Researcher: The binder covers an exposed strand and its neighbouring helices on a heterokaryon incompatibility domain-containing protein from Phomopsis amygdali.

The target sequence is MSAQSSTSNLASSPAIESFQHEPLPDPANHIRLLEITSVDETRDLPVHCKLTAWPVETAPVYTAISYTWGDPHQLASVLVNGRPMEVRHNCEYVLKQAWWQKGGGYVWVDTICIDQVDNDEKSSQVAMMGKVYERAGQVIACVGRHGDDSEFLFEVLHKQQRWWRRFRRWHRDSMRYKSGDRAVAQLYLLLRD

The starting design, a 63-residue minibinder, is FKISPDDYLFIIVSKLPNGNYTLTIQIRDEKGKVLLSEKIKEFPASKSKEVLKKVLEIVEANR

A model of the two together, with the target as the first chain:
């Protein structure tokens, strides 16, 4: 009987090397920023990132990324501070887009920059998200796989109708929306007067 | 080009040093290639909510 090999090997996956957040010094006044350090599109190697904490008032210039999280069963792995972190496919996708667009710099993305399993930190960080988006130099919203959303916008653009001139009709019809999509609601916060 | 349901919609808002904004709407494929890009020219902060709200409501109306 190899009970040692049959059960202990199954339980001994390298999860002990998985990334774990260090506590924020002060969750009401600090944010984490992600610096993407390498992307290898040709080999399917994981995205490499460095995650650091900053007082929000003195944080470096950053791009805030808002994205639809997508299918919880489509998974990928990224390296954060040298350790693997499981993320959804859309998270990995949007990090690669941020890298290719600007070649580096700091980004903020809620799935990685907030410790999602720490409810007290999460509450403080969510309460601060308006400030996070307001202070960003740029906001990128990625609406996941575009299903019905992108098809509608895509048809408008494909028929070569001026985006601006059609907006008024849809605006009236859309005034009653309720947003559960963080990407869309978070863009609204960026543009507060 | 051809746009498929597997493509991604990007809305990119940049804050300029003078306090104005730019907004770009893009469709990108699963590999990140930009298939379509439309830019709204610089607009002042006083118009920013009106512009973004209209873009967002169109996106939301098609969920």
């Amino acid at each position: 009987m190899s009970a040692q090999s049959s059960t202990s090997n199954l339980a001994s996956s390298p999860a002990i090397e998985s990334f774990q957040h260090e506590p924020l010094p002060d969750p009401a006044n600090h944010i984490r920023l992600l610096e993407i350090t390498s992307v290898d599109e040709t080999r399917d190697l994981p995205v490499h990132c460095k995650l650091t904490a900053w007082p929000v008032e003195t944080a470096p210039v950053y791009t805030a990324i808002s994205y639809t999280w997508g299918d919880p069963h489509q998974l990928a792995s990224v390296l954060v501070n040298g350790r693997p972190m499981e993320v959804r496919h859309n998270c990995e996708y949007v990090l690669k887009q941020a890298w290719w667009q600007k070649g580096g710099g700091y980004v903020w993305v809620d799935t990685i920059c907030i410790d999602q399993v720490d409810n007290d930190e999460k509450s403080s960080q969510v309460a601060m998200m308006g400030k996070v988006y307001e202070r960003a130099g740029q906001v990128i919203a990625c609406v996941g796989r575009h299903g019905d959303d992108s098809e509608f916008l895509f048809e408008v653009l494909h028929k070569q109708q001026r985006w601006w001139r059609r907006f008024r009709r849809w605006h009236r019809d859309s005034m009653r929306y309720k947003s559960g999509d963080r990407a869309v609601a978070q863009l609204y916060l960026l543009l507060r007067d | 080009f051809k746009i498929s349901p597997d493509d991604y919609l990007f809305i990119i808002v940049s804050k300029l040093p003078n306090g104005n904004y730019t907004l770009t709407i893009q469709i990108r494929d699963e590999k990140g290639k930009v298939l379509l890009s439309e830019k709204i020219k610089e607009f002042p902060a006083s118009k920013s909510k009106e512009v973004l709200k209209k873009v967002l409501e169109i996106v939301e109306a098609n969920r």

How do they fit together?

Modeller: The binder's first strand pairs with the target strand around V139 to V143, while its helix rests near target L187, Y188 and L191. All structures and outcomes here are computed predictions, not measurements, and real binding may differ.

Researcher: Does S14D, in the binder's first strand, weaken or strengthen the association?

Modeller: It is predicted to strengthen it. Serine already hydrogen-bonds to target Q138, and aspartate both bonds to it and packs against it. That fuller contact may help, although the pose also shifts, costing contacts with target V184 and L191. The swap is carried forward.

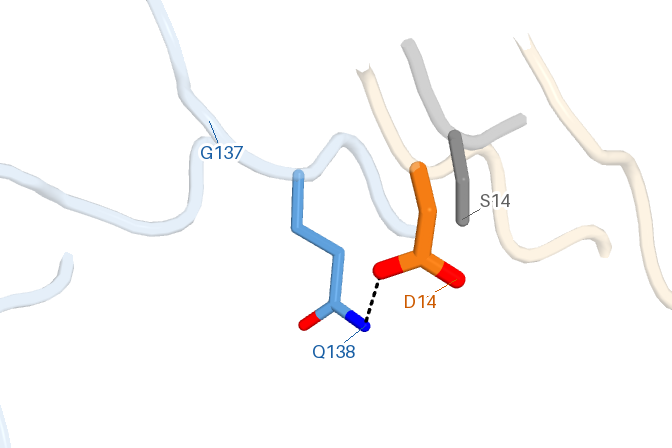
S14D beside target G137 and Q138, with the old side chain gray, the new one orange and target residues blue. Here and below, any dashes link polar atoms that lie close in one sampled model; some don't hold up in repeat predictions, and the text doesn't count them.

Researcher: Does D29H, in a binder loop, improve affinity?

Modeller: No, predicted affinity drops against the best design so far. Either residue bonds to target Y93 through its backbone, and the mutant even gains hydrogen bonds elsewhere, so the contacts don't explain the loss. D29 stays.

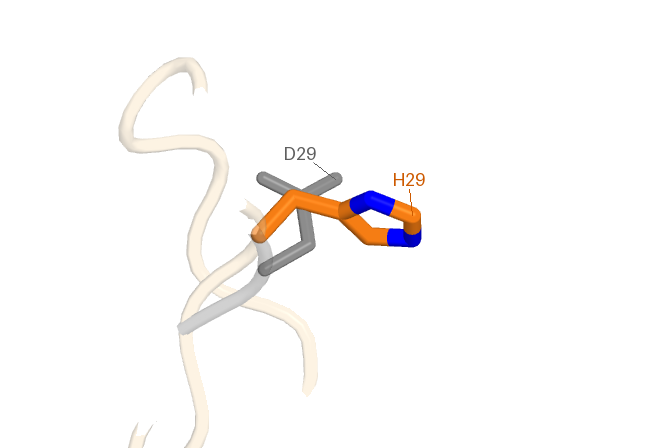
D29H, with no target residue close enough to draw.

Researcher: With L9W in the first strand, would the binder hold on more firmly?

Modeller: No, about as firmly, in the model. Tryptophan gives up leucine's packing against target V143 but keeps the backbone bond to it and adds one to G144 as the pose shifts. Backbone pairing may matter more here than the side chain. L9 stays.

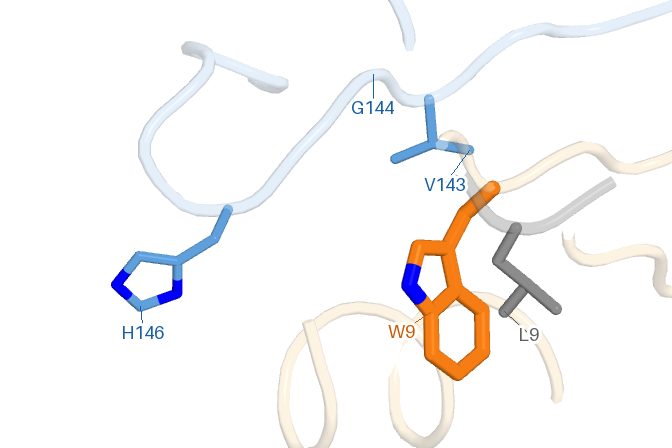
L9W with target V143, G144 and H146.

Researcher: How does D14A change affinity?

Modeller: It probably lowers it, by the prediction. Alanine cannot hydrogen-bond through its side chain and only grazes target G137 and Q138. Serine and aspartate both bond to Q138, which suggests this position needs a polar partner for it. D14 stays.

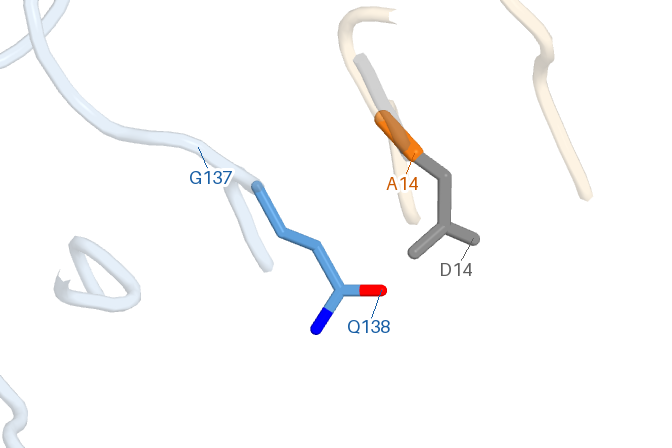
D14A with target G137 and Q138.

Researcher: What does D6P, in the binder's opening loop, do to affinity?

Modeller: Nothing meaningful; computed affinity holds steady. Aspartate and proline each just brush target R145, so there seems little to lose. The swap is not kept.

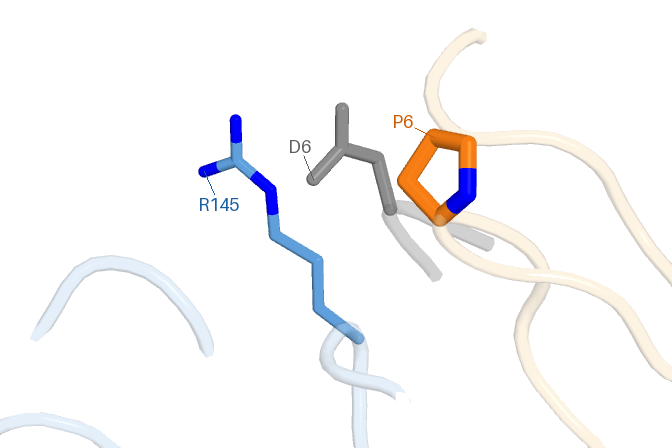
D6P near target R145.

Researcher: Evaluate I3S and D6N in that loop, together with E38K in the third strand.

Modeller: Predicted affinity increases. S3 grazes target H146, where isoleucine had no lasting contact, N6 brushes R145 as aspartate did, and position 38 has no stable contact either way. Binder A45 also picks up target D193. These small changes hardly explain the gain, and no single swap can take the credit. All three are carried forward.

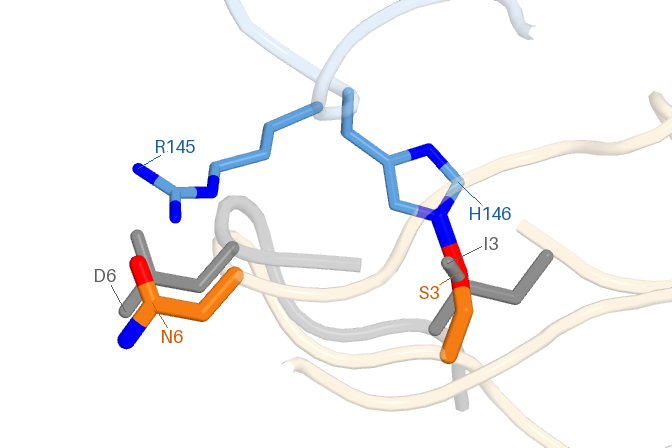
I3S and D6N with target R145 and H146.

Researcher: Does R28M, in the second strand, weaken or strengthen binding?

Modeller: The model says it weakens it. Arginine hydrogen-bonds to Q97 and Q101 on a target helix, while methionine only rests against Q97. Glutamine amides suit a long hydrogen-bond donor, and new contacts elsewhere apparently cannot replace one. R28 stays.

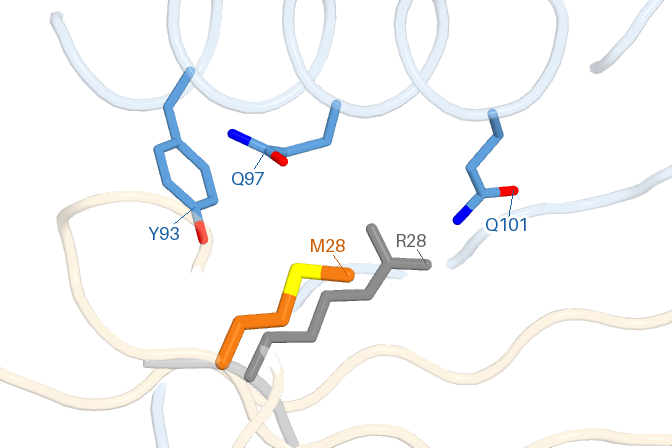
R28M with target Y93, Q97 and Q101.

Researcher: Is affinity better with Y8I, in the first strand?

Modeller: No, it is expected to drop. Tyrosine hydrogen-bonds to target N90 and R145 and packs against them, Y93 and C142. Isoleucine lies against just Y93 and G144. The site probably favors a broad ring with a polar tip, so Y8 stays.

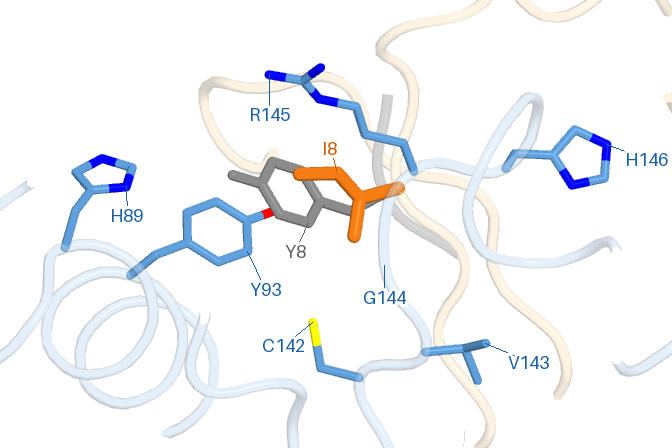
Y8I with target H89, Y93 and C142 through H146.

Researcher: Would V13I, further along that strand, give a firmer hold?

Modeller: No, the predicted hold is about the same. Both residues pair with the backbone of target V139 and nestle against L187, L190 and L191. This hydrophobic patch seems to accept the extra carbon without rewarding it. V13 stays.

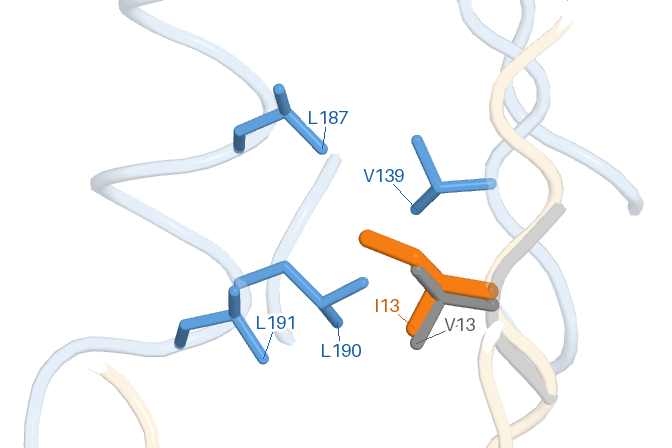
V13I with target V139, L187, L190 and L191.

Researcher: How does R28Q change affinity?

Modeller: It lowers it sharply, in the prediction. Glutamine bonds to target Y93 instead of Q97 and Q101, and binder Y8 stops packing against N90. Both replacements for arginine lose the same bonds, suggesting that polarity alone is not enough and its reach or charge matters. The contacts don't settle why glutamine costs more than methionine. R28 stays.

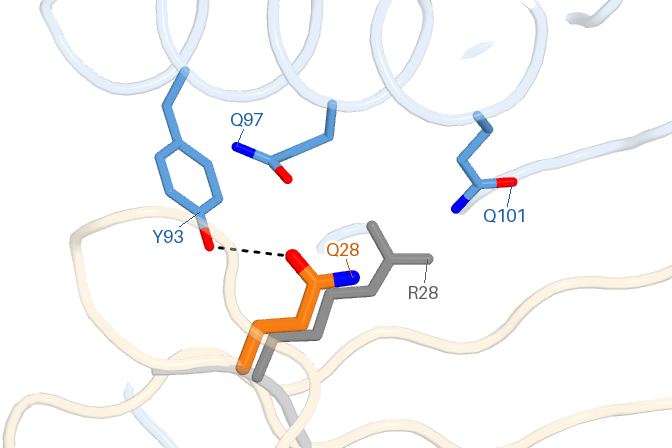
R28Q with target Y93, Q97 and Q101.

Researcher: What does N6P do to affinity?

Modeller: Modelled affinity holds steady. Proline loses asparagine's faint touch on target R145, while neighbouring binder D7 gains a salt bridge and backbone bond to it. Binder A45 leaves target D193. The changes may offset each other, and N6 stays.

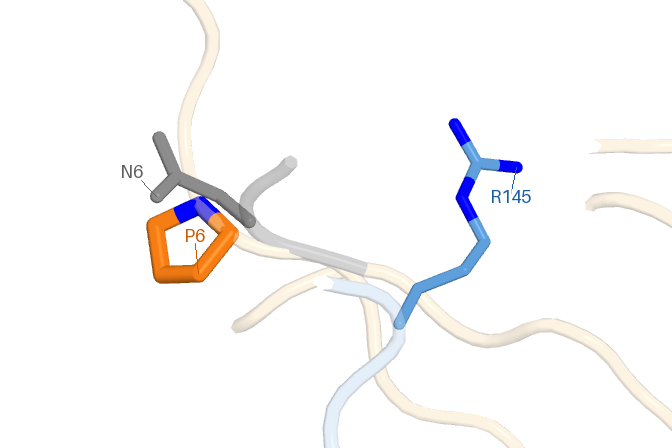
N6P near target R145.

Researcher: Evaluate E50K, in the binder's helix.

Modeller: Predicted affinity increases, although neither residue makes lasting contact with the target. The pose shifts: binder F1 and S3 settle against target F154, and L9 gains a backbone bond to G144, while some packing on N90, I140 and L190 goes. The charge reversal presumably acts indirectly, and the contacts don't show how. It is carried forward.

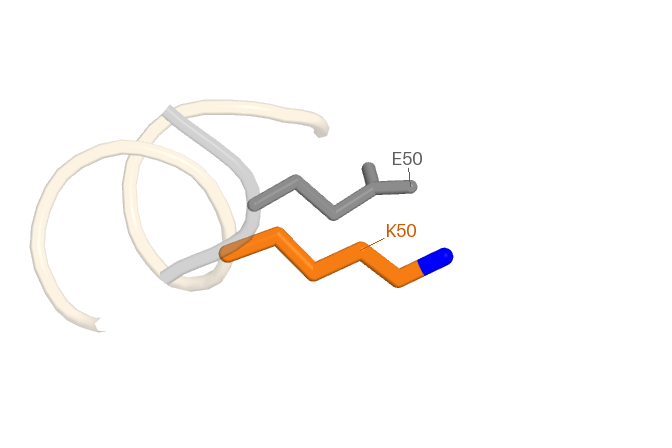
E50K, with the old binder laid onto the new pose and no target residue close enough to draw.

Researcher: Does K49Y, next door, weaken or strengthen the association?

Modeller: Neither, as computed. Lysine lies against target E134, whereas tyrosine finds no steady partner, so that contact looks dispensable. K49 stays.

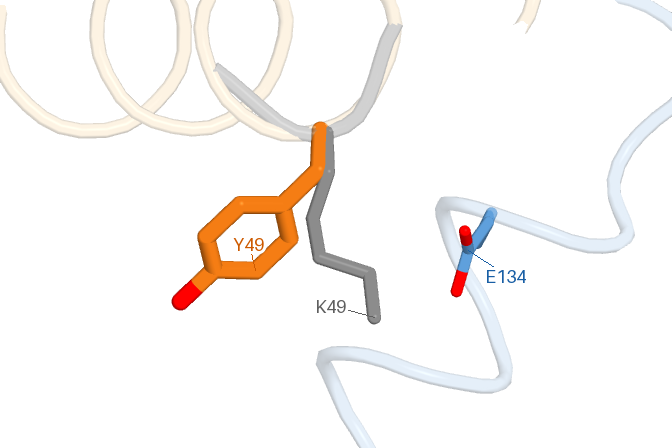
K49Y near target E134.

Researcher: Does E30M, in the loop after the second strand, improve affinity?

Modeller: No, predicted affinity is steady. Glutamate's salt bridge to target R145 gives way to a glancing contact with Y93. Water competes for surface salt bridges, which may be why this one counts for little. E30 stays.

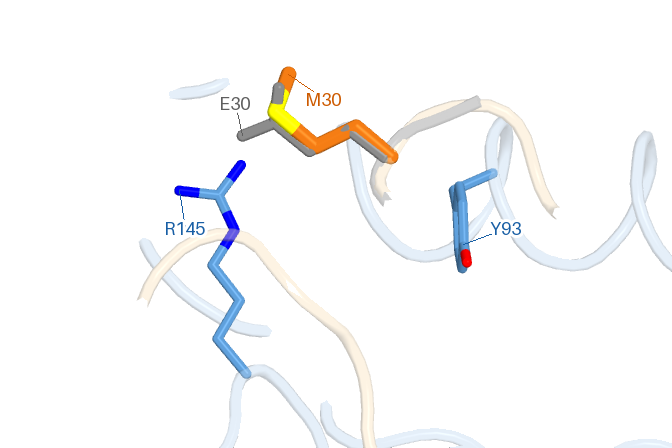
E30M with target Y93 and R145.

Researcher: Would N62S, at the end of the helix, make the binder hold more firmly?

Modeller: No, about as firmly, by the prediction. Asparagine packs against target T68 and bonds to the backbone of G180; the shorter serine only skims them and V143. Packing gained elsewhere, including binder R63 against T68, may compensate. N62 stays.

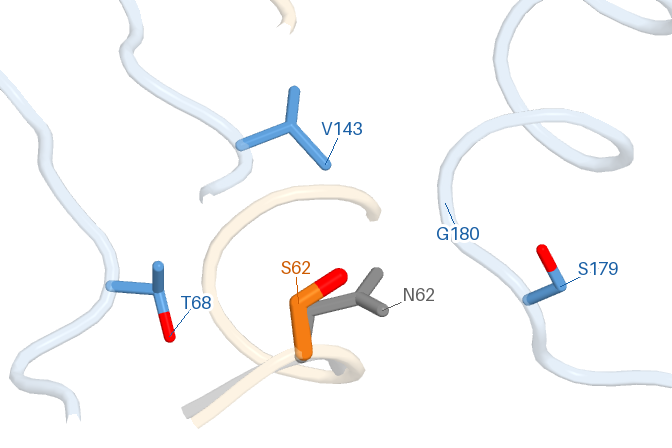
N62S with target T68, V143, S179 and G180.

Researcher: How does N6E change affinity?

Modeller: It is predicted to lower it. Glutamate loses the light touch on target R145, the pose shifts, and binder F1 and S3 leave target F154. Charge alone is a poor explanation, since replacing aspartate here with proline made no difference. The shift may be responsible. N6 stays.

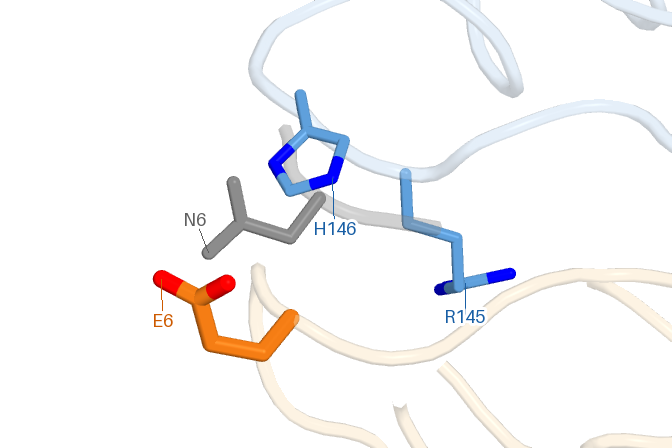
N6E with target R145 and H146.

Researcher: What does R63I, at the binder's last residue, do to affinity?

Modeller: It lowers it, in the model. Arginine forms a salt bridge with target D110, bonds to the backbone of Y67 and packs against W69. Isoleucine can form neither polar link and ends up against H146 and F154 in a shifted pose, again displacing binder F1 and S3. Arginine probably helps anchor this end, and it stays.

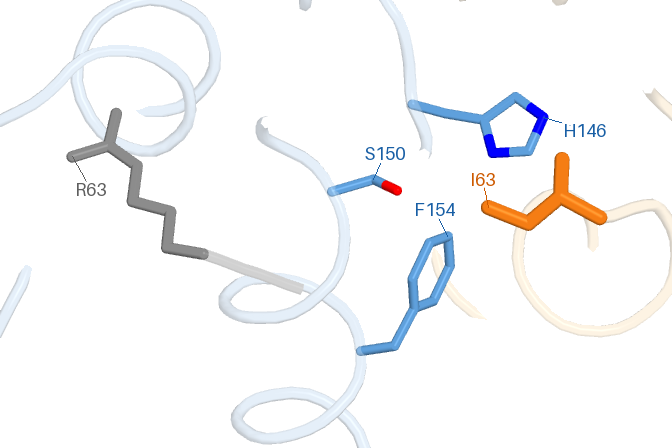
R63I with target H146, S150 and F154, the old binder laid onto the new pose.

Researcher: Evaluate F1L, L9S and K15R together.

Modeller: There is no discernible effect on predicted affinity. L1 loses phenylalanine's contact with target F154. S9 keeps the backbone pairing but trades packing on V143, L153, D181 and V184 for hydrogen bonds to H146 and S150. R15 still pairs with G137, and bonds to the backbone of R135 instead of E134. Gains could be masking losses, and none of these swaps is kept.

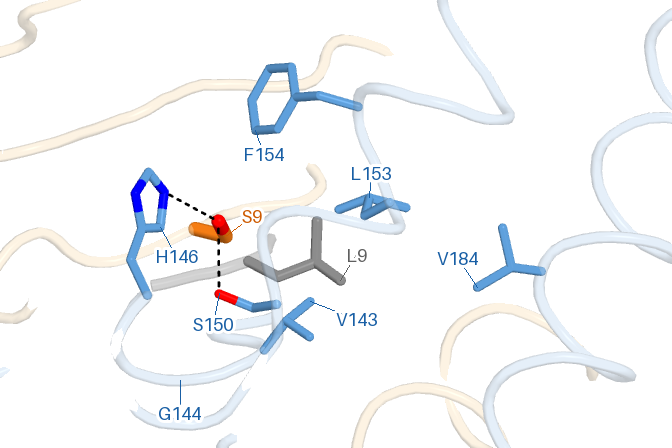
L9S with target V143, G144, H146, S150, L153, F154 and V184.

Researcher: Which design is best overall?

Modeller: The one carrying I3S, D6N, S14D, E38K and E50K. It is predicted to bind far better than the start, with a confidently modelled interface. Its helix has moved, so binder L52 now meets target E134 and V139, while K38 reaches L157 and Y188.

Its sequence is FKSSPNDYLFIIVDKLPNGNYTLTIQIRDEKGKVLLSKKIKEFPASKSKKVLKKVLEIVEANR

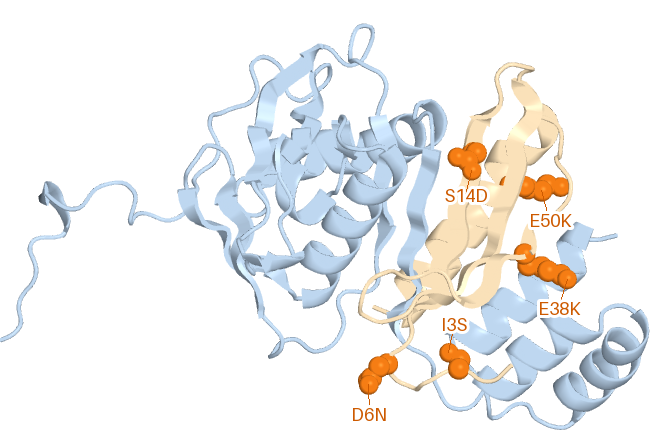
The final complex, with the target pale blue, the binder pale orange and side chains that differ from the start as orange spheres.

Researcher: So what does this target want from a binder?

Modeller: The predictions favor a strand whose backbone, at binder positions 9, 11, 13 and 15, pairs with the target from G137 to G144. Around it they favor tyrosine at 8 for target N90, Y93 and R145, aspartate at 14 for Q138, arginine at 28 for Q97 and Q101, and arginine at 63 for D110 and Y67. Binder F10, I11, I25 and I58 supply hydrophobic packing against the target's strand and helices, though no swap tests them.

Lysine at 50 and the combination of S3, N6 and K38 are favored for less clear reasons, while positions 9, 13, 30, 49 and 62 tolerate the swaps tried. The predictions argue against histidine at 29, glutamate at 6, and hydrophobic replacements that strip the polar bonds from 8, 14, 28 or 63. Above all, they argue against glutamine at 28.